# Side-chain substitutions at the interface of a minibinder and a PAS domain

The surface covered by the binder combined short helices, strands and loops, with hydrophobic side chains lying among charged ones. It belonged to a PAS domain-containing protein from Azospirillaceae. All structures and effects on binding described here came from computational prediction, not from laboratory measurement.

Target sequence: MMGRAAASQRAPQPPLQTGEPARLPVLQSLLPWWRQLPRLDDGLPVWNGDLIAPLRPWLAHLLMVRFPRDGSMPRFTLYGSALTRFSGTDATGRDIDTGLMPAFEGAAASYLRAHGAARPNWSRVRVELPGGLGIRYSRLLLPFGCGDGDRRLLGIIHFDDQPPEQAAGAPVRLLIEQEAMLLC

Starting minibinder, 66 residues: MKDDEINIPLNEEQFKELMKLLKKAGLKEVPKMPESEDDKGYTTYHFWDFSDDVIKDLVKFKDKIN

Here is the predicted structure of the unmutated complex.
């Protein structure tokens, strides 16, 4: 359907509403869900906390970024427990540029691009660990408006393989291997 | 360890406000008592294994204070 090469992966993934973990269908199920949400004049769906209920199966792998309309630094307002275990820090309340370990600062560029374009964003990310080990994940970013006038950016991360728990505090480098802005 | 765990750093006033909200939502269990607070008066509380209504209130509160 959408022309993406499939990569076969066997790593355990977050619980899914539809069964066994799968890397690409998990992320693609959220995009149709986002497209079906009611929208305001600006073409974005509206975030409210009630939407977390259908997202609960992915909660450990979700993040949320708040973008103030006054242009001040965006910050995380939700950071899933699996993401916390991987990064070593619950980023909630922290700026997207400096709120995580230095190895993850490059991830902020995709947040800014998705926000600025007001479009969904998909990326493949590789994180290098000490000793030459590498972890890959896919990330889907979904933009929202909100009743407070600030925008929100919902992210879901799907690891190809379960990351080591002690990867927290150790990552060396983050590389965005692929990135695509998707249609609304 | 838990897939639906939510962690929230809160000062004393925020904690009291959140507990009032969750009690109205039907919270029956108090989160485990943290052992220490940070040097700015914030303590990280861990919530898990709650109903959808409680999870909604936790996420809304995290969004409100951040």

The binder met this surface mainly through its second helix and the loops near its ends. Each mutant was built on, and compared with, the best design up to that point, termed the reference. Substitutions always refer to the binder.

## The second helix and the amino-terminal loop

The short version for I55L was a prediction of better binding. On the second helix, I55 had rested against target I52 and R56. Leucine kept both and also reached target L59, suggesting that branching farther from the backbone suited this patch. The substitution was carried forward.

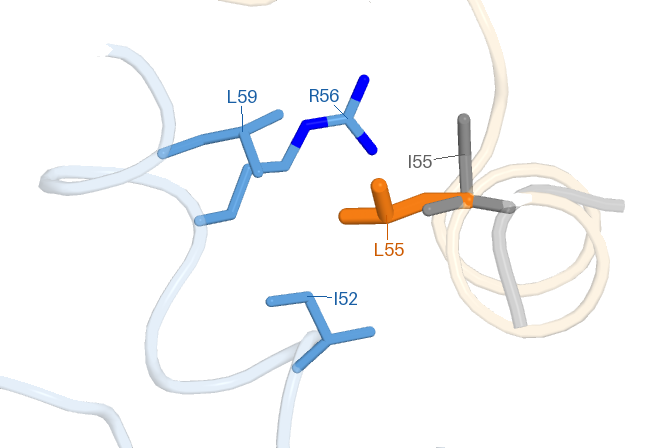
I55L beside target I52, R56 and L59, with the old side chain gray, the new one orange and target residues blue, as in all close-ups. In every panel, a dashed line is a polar contact in that particular model; a bond that most other predictions lack is treated as absent in the text.

The predicted binding call for D52Y/K62F was a large loss. In the reference, binder D52 formed a salt bridge with target R56, and binder K62 hydrogen-bonded to target T92. The aromatic replacements could not reproduce this chemistry, but no reliable complex emerged to show which mattered.

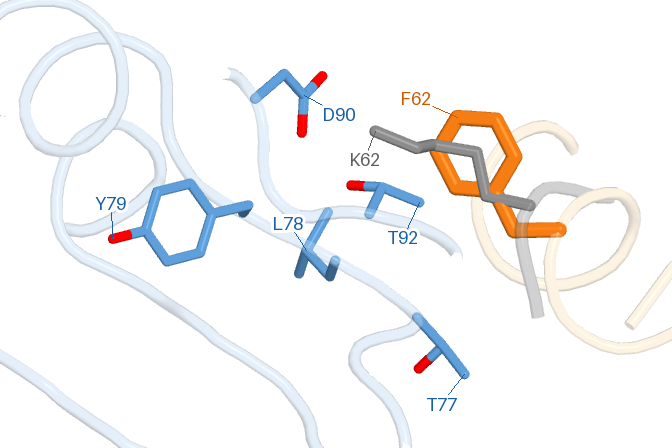
K62F, laid onto the reference pose, near target T77, L78 and T92.

Predicted affinity after K56E/K62L stood below that of the reference. Binder E56 kept the lysine's packing but brought a negative charge close to target D50, while binder L62 lost the hydrogen bond to target T92 and only grazed it. Either repulsion or the missing bond could have been responsible.

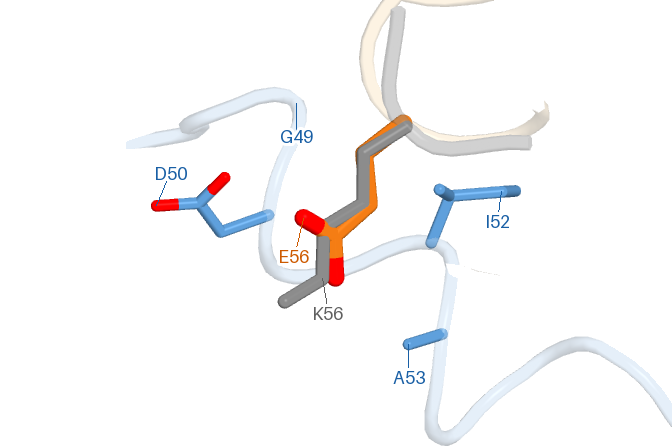
K56E beside target D50, I52 and A53.

L55Q was predicted to make the binder far inferior to the reference. The leucine had lain against target I52, R56 and L59, and with glutamine the binder could not be placed with confidence. An amide probably fitted poorly among these hydrocarbon surfaces.

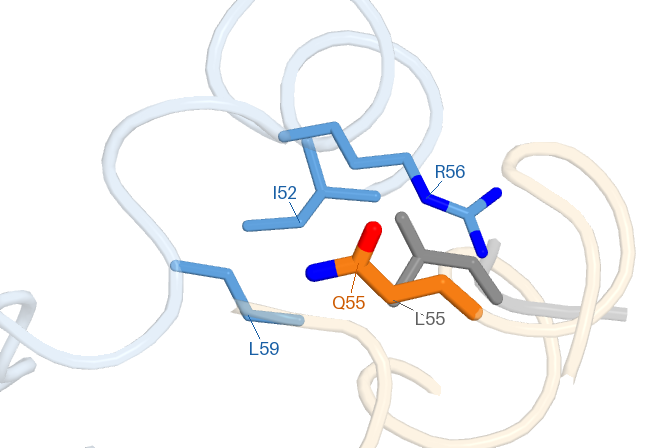
L55Q, laid onto the reference pose, near target I52, R56 and L59.

When introduced, D52I/K62H impaired predicted binding. Isoleucine at binder position 52 touched target A53 and R56 but gave up the salt bridge. Histidine exchanged the lysine's hydrogen bond to target T92 for one to the backbone of target T77. The lost charge pair was a plausible cause, though not an isolated one.

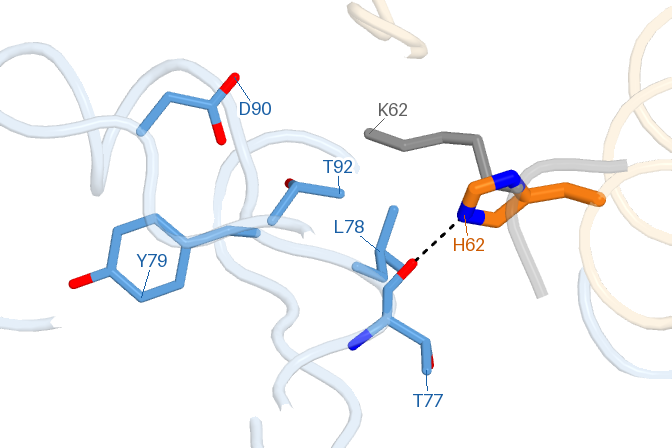
K62H near target T77, L78 and T92.

For D52Y/K56H, the short version was much worse predicted binding. Binder Y52 kept contact with target A53 but had no bridge to R56, and binder H56 touched target G49 in place of D50, I52 and A53. The pose shifted, and binder K60 lost its salt bridge to target D50, so charge pairing suffered at both sites.

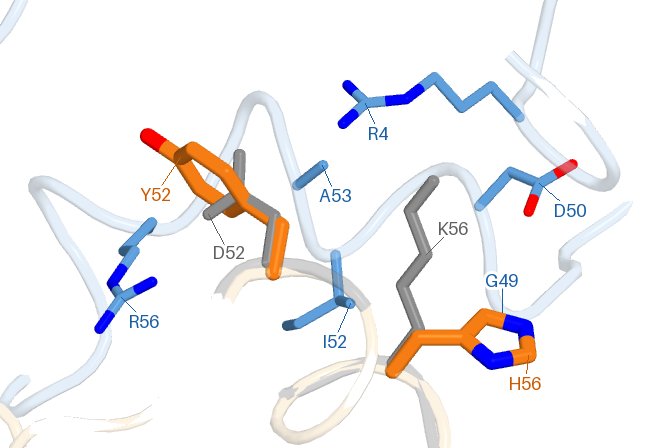
D52Y/K56H near target G49, D50, I52, A53 and R56.

The computed call for D4Y was a large loss of binding. Binder D4, in the amino-terminal loop, had also formed a salt bridge with target R56, and the tyrosine mutant yielded no dependable pose. As a lone substitution, it suggested that this arginine needed an acidic partner here, although the ring's bulk may have contributed.

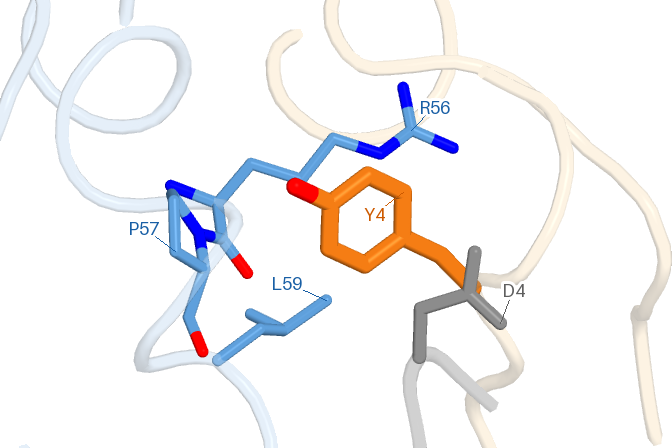
D4Y, laid onto the reference pose, near target R56, P57 and L59.

## The carboxy-terminal end and the helix contacts

Modelled affinity after K62Q/N66Y stood above that of the reference. Binder Q62 hydrogen-bonded to the backbone of target T77 instead of to T92. The terminal tyrosine retained the asparagine's packing on target T77 and G93, added T92, and made its backbone hydrogen bond to target R66 rather than R75. Binder E5 also engaged target S81 and R85. The ring's broader coverage may have helped, but credit belonged to the pair, and both were carried forward.

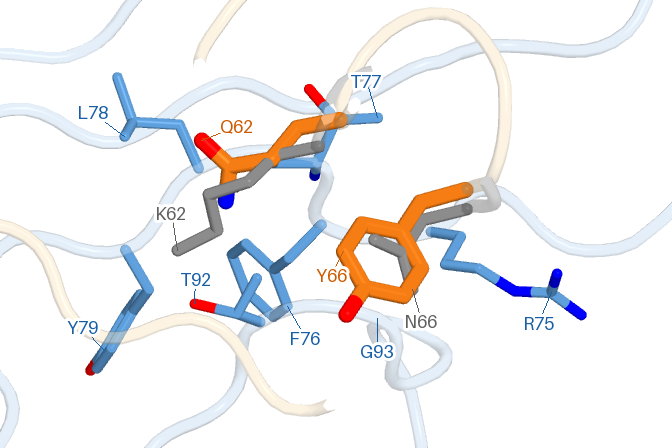
K62Q/N66Y beside target T77, T92 and G93.

In terms of predicted binding, K2W/Y66Q left the design far inferior to the reference. Tryptophan, like the lysine before it, merely brushed target S81 and R85. Binder Q66 kept the backbone bond and the contact with target T77 but no longer covered T92 or G93, making the missing ring the likelier explanation.

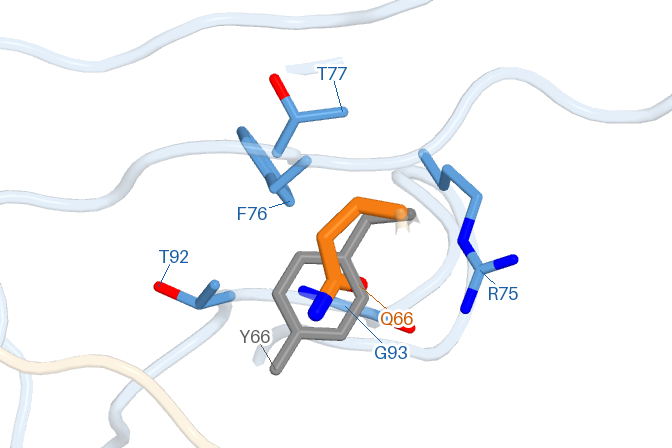
Y66Q near target T77, T92 and G93.

Introducing F50L/D63E greatly impaired predicted binding. In the loop before the second helix, binder L50 preserved a backbone hydrogen bond to target R56 but lost the phenylalanine's packing on R56 and L59. On the helix, binder E63 still bonded to target W47 but lost the aspartate's contacts with target R152, including a salt bridge. Keeping the charge was apparently insufficient with a longer side chain.

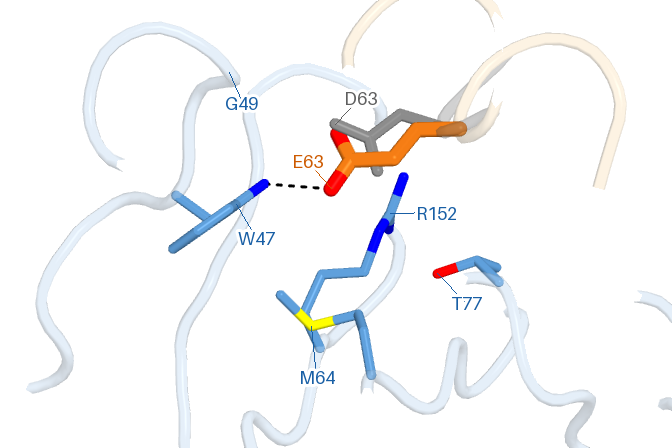
D63E near target W47 and R152.

The short version for L55W was far poorer modelled binding. Tryptophan touched target R56 and L59 but lost I52, and the pose moved, breaking the salt bridge from binder D3 to target R85. Taken with the other residues tried here, this pointed to a site suited to a medium-sized aliphatic group.

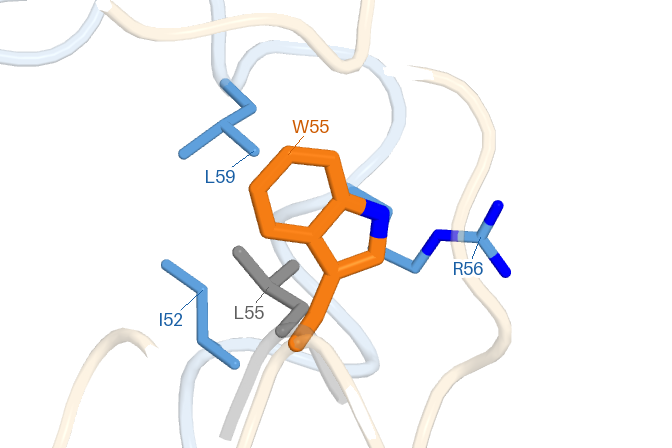
L55W near target I52, R56 and L59, with the old binder laid onto the new pose.

The predicted call for F50W/V59S was a large loss. Binder W50 kept the backbone bond to target R56 but not the packing on R56 and L59, so a bigger ring did not stand in for phenylalanine. Binder S59 retained the valine's contact with target I52 and added G49, but set a polar group against a hydrophobic neighbor. Their effects could not be separated.

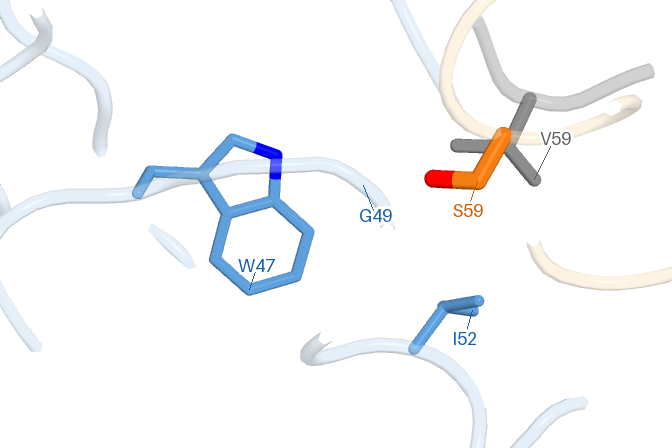
V59S near target W47, G49 and I52.

## The acidic contacts and the chain ends

Expected affinity after D3Q/D63Q fell far below that of the reference. Binder D3 had touched target A60 and paired with R85, whereas Q3 made no stable contact. Binder Q63 held the hydrogen bond to target W47 but lost R152. Neutral amides thus seemed poor substitutes for acids facing arginines.

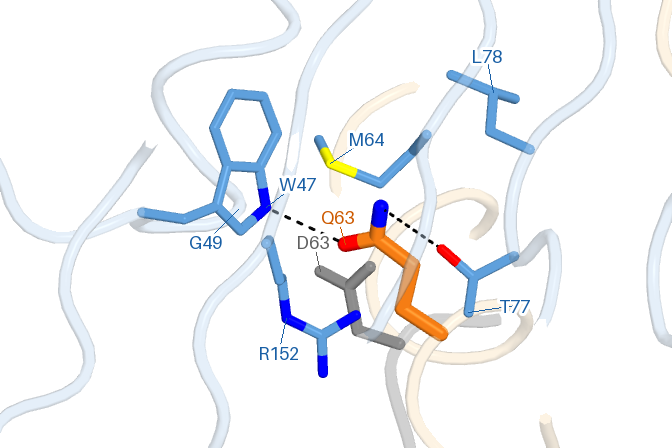
D63Q near target W47 and R152.

In terms of computed binding, D52K/D63T made the design far inferior to the reference. Binder K52 touched target A53, but its positive charge could not pair with target R56. Binder T63 kept hydrogen bonds to target W47 and R152 without the aspartate's salt bridge. The remaining bonds apparently did not make up for the lost charge pairs.

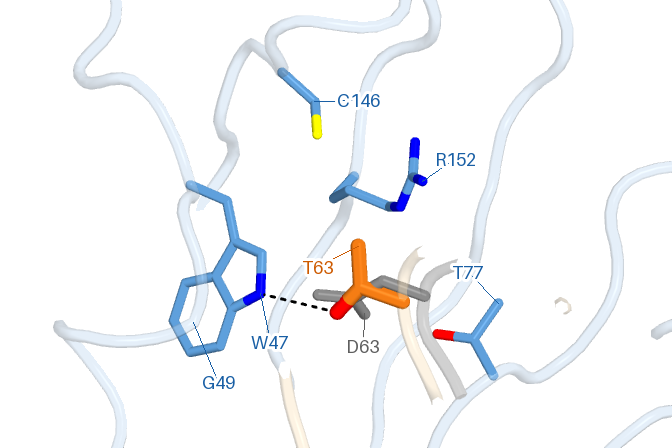
D63T near target W47 and R152.

When introduced, K2P/D57L improved predicted binding. Binder K2 had only skimmed target S81, R85 and E165, and proline made no steady contact. Position 57, on the second helix, had no lasting target contact as either aspartate or leucine. The contacts therefore did not explain the gain. Both substitutions were carried forward.

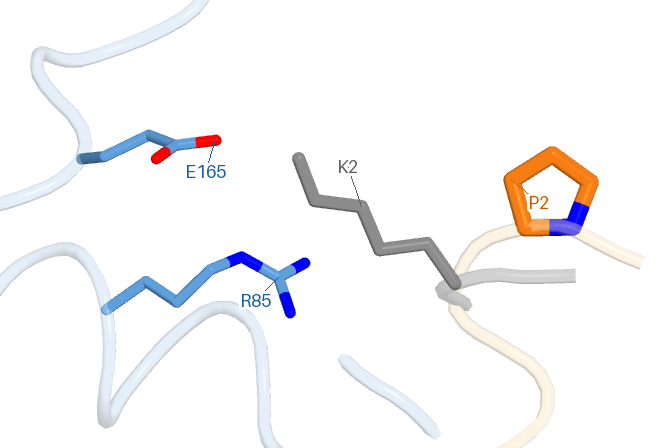
K2P near target R85 and E165.

For F50D/Y66V, the short version was that predicted binding became much weaker. Binder D50 scarcely reached target R56, losing the phenylalanine's backbone bond and its packing on R56 and L59. Binder V66 touched target T77 and G93 but lost T92 and the backbone bond to R66. An acid near an arginine did not appear to compensate for removing the two rings.

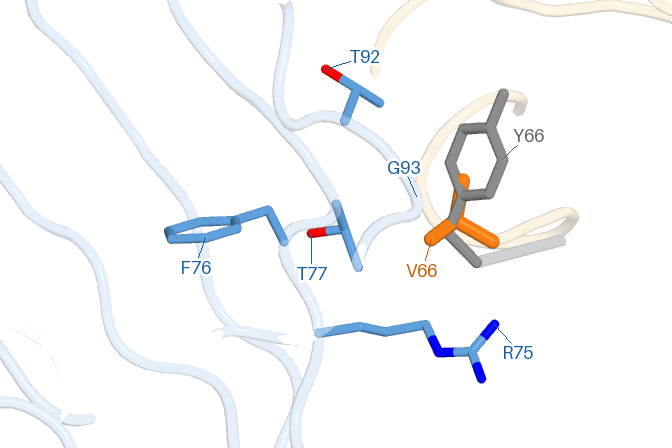
Y66V near target T77, T92 and G93.

The computed call for Q62K/Y66N, which restored both starting residues, was a large loss. Binder K62 returned to target T92, abandoning the T77 backbone, while N66 lost the tyrosine's contacts with target T92 and R66. Binder E5 also lost its bonds to target S81 and R85. This reversal supported the joint value of glutamine and tyrosine.

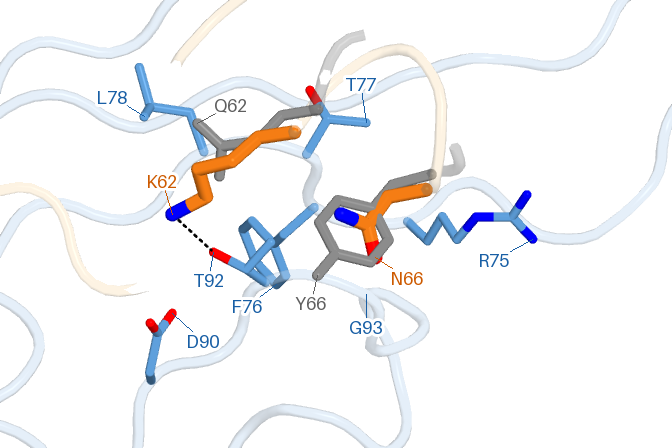
Q62K/Y66N near target T77, T92 and G93.

## The interface as a whole

The best design carried K2P, I55L, D57L, K62Q and N66Y. Its modelled interface was confident, and its predicted binding was far better than that of the starting design.

Final sequence: MPDDEINIPLNEEQFKELMKLLKKAGLKEVPKMPESEDDKGYTTYHFWDFSDDVLKLLVKFQDKIY

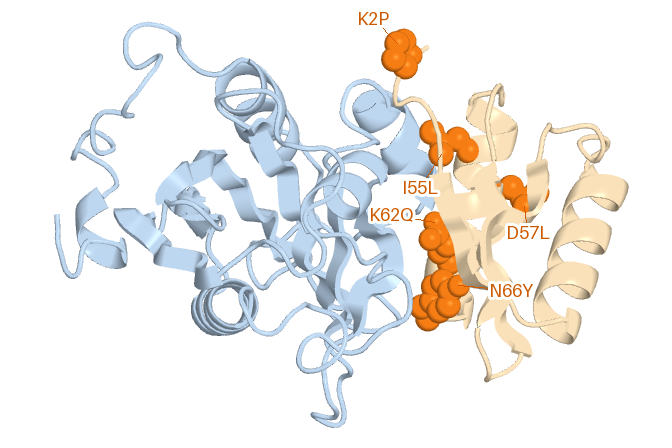
The final complex, with the target pale blue, the binder pale orange and the side chains that differ from the start as orange spheres.

The predictions favored acids facing the target's arginines: binder D4 and D52 at R56, D3 and E5 at R85, and D63 at R152. Opposite target D50, they favored retaining the lysines at binder positions 56 and 60. The hydrophobic patch of target I52 and L59 was best served by binder L55, flanked by F50 and V59. Near target T77, T92 and G93, the preferred pairing was a hydrogen-bonding glutamine at binder position 62 with a tyrosine at 66.

The predictions disfavored a polar or oversized residue at binder position 55 and the loss of the acid at position 4, both shown by single substitutions. Evidence from paired substitutions, and so less specific, argued against removing the other tested acids, lengthening D63, placing an acid beside target D50, or replacing F50 or Y66.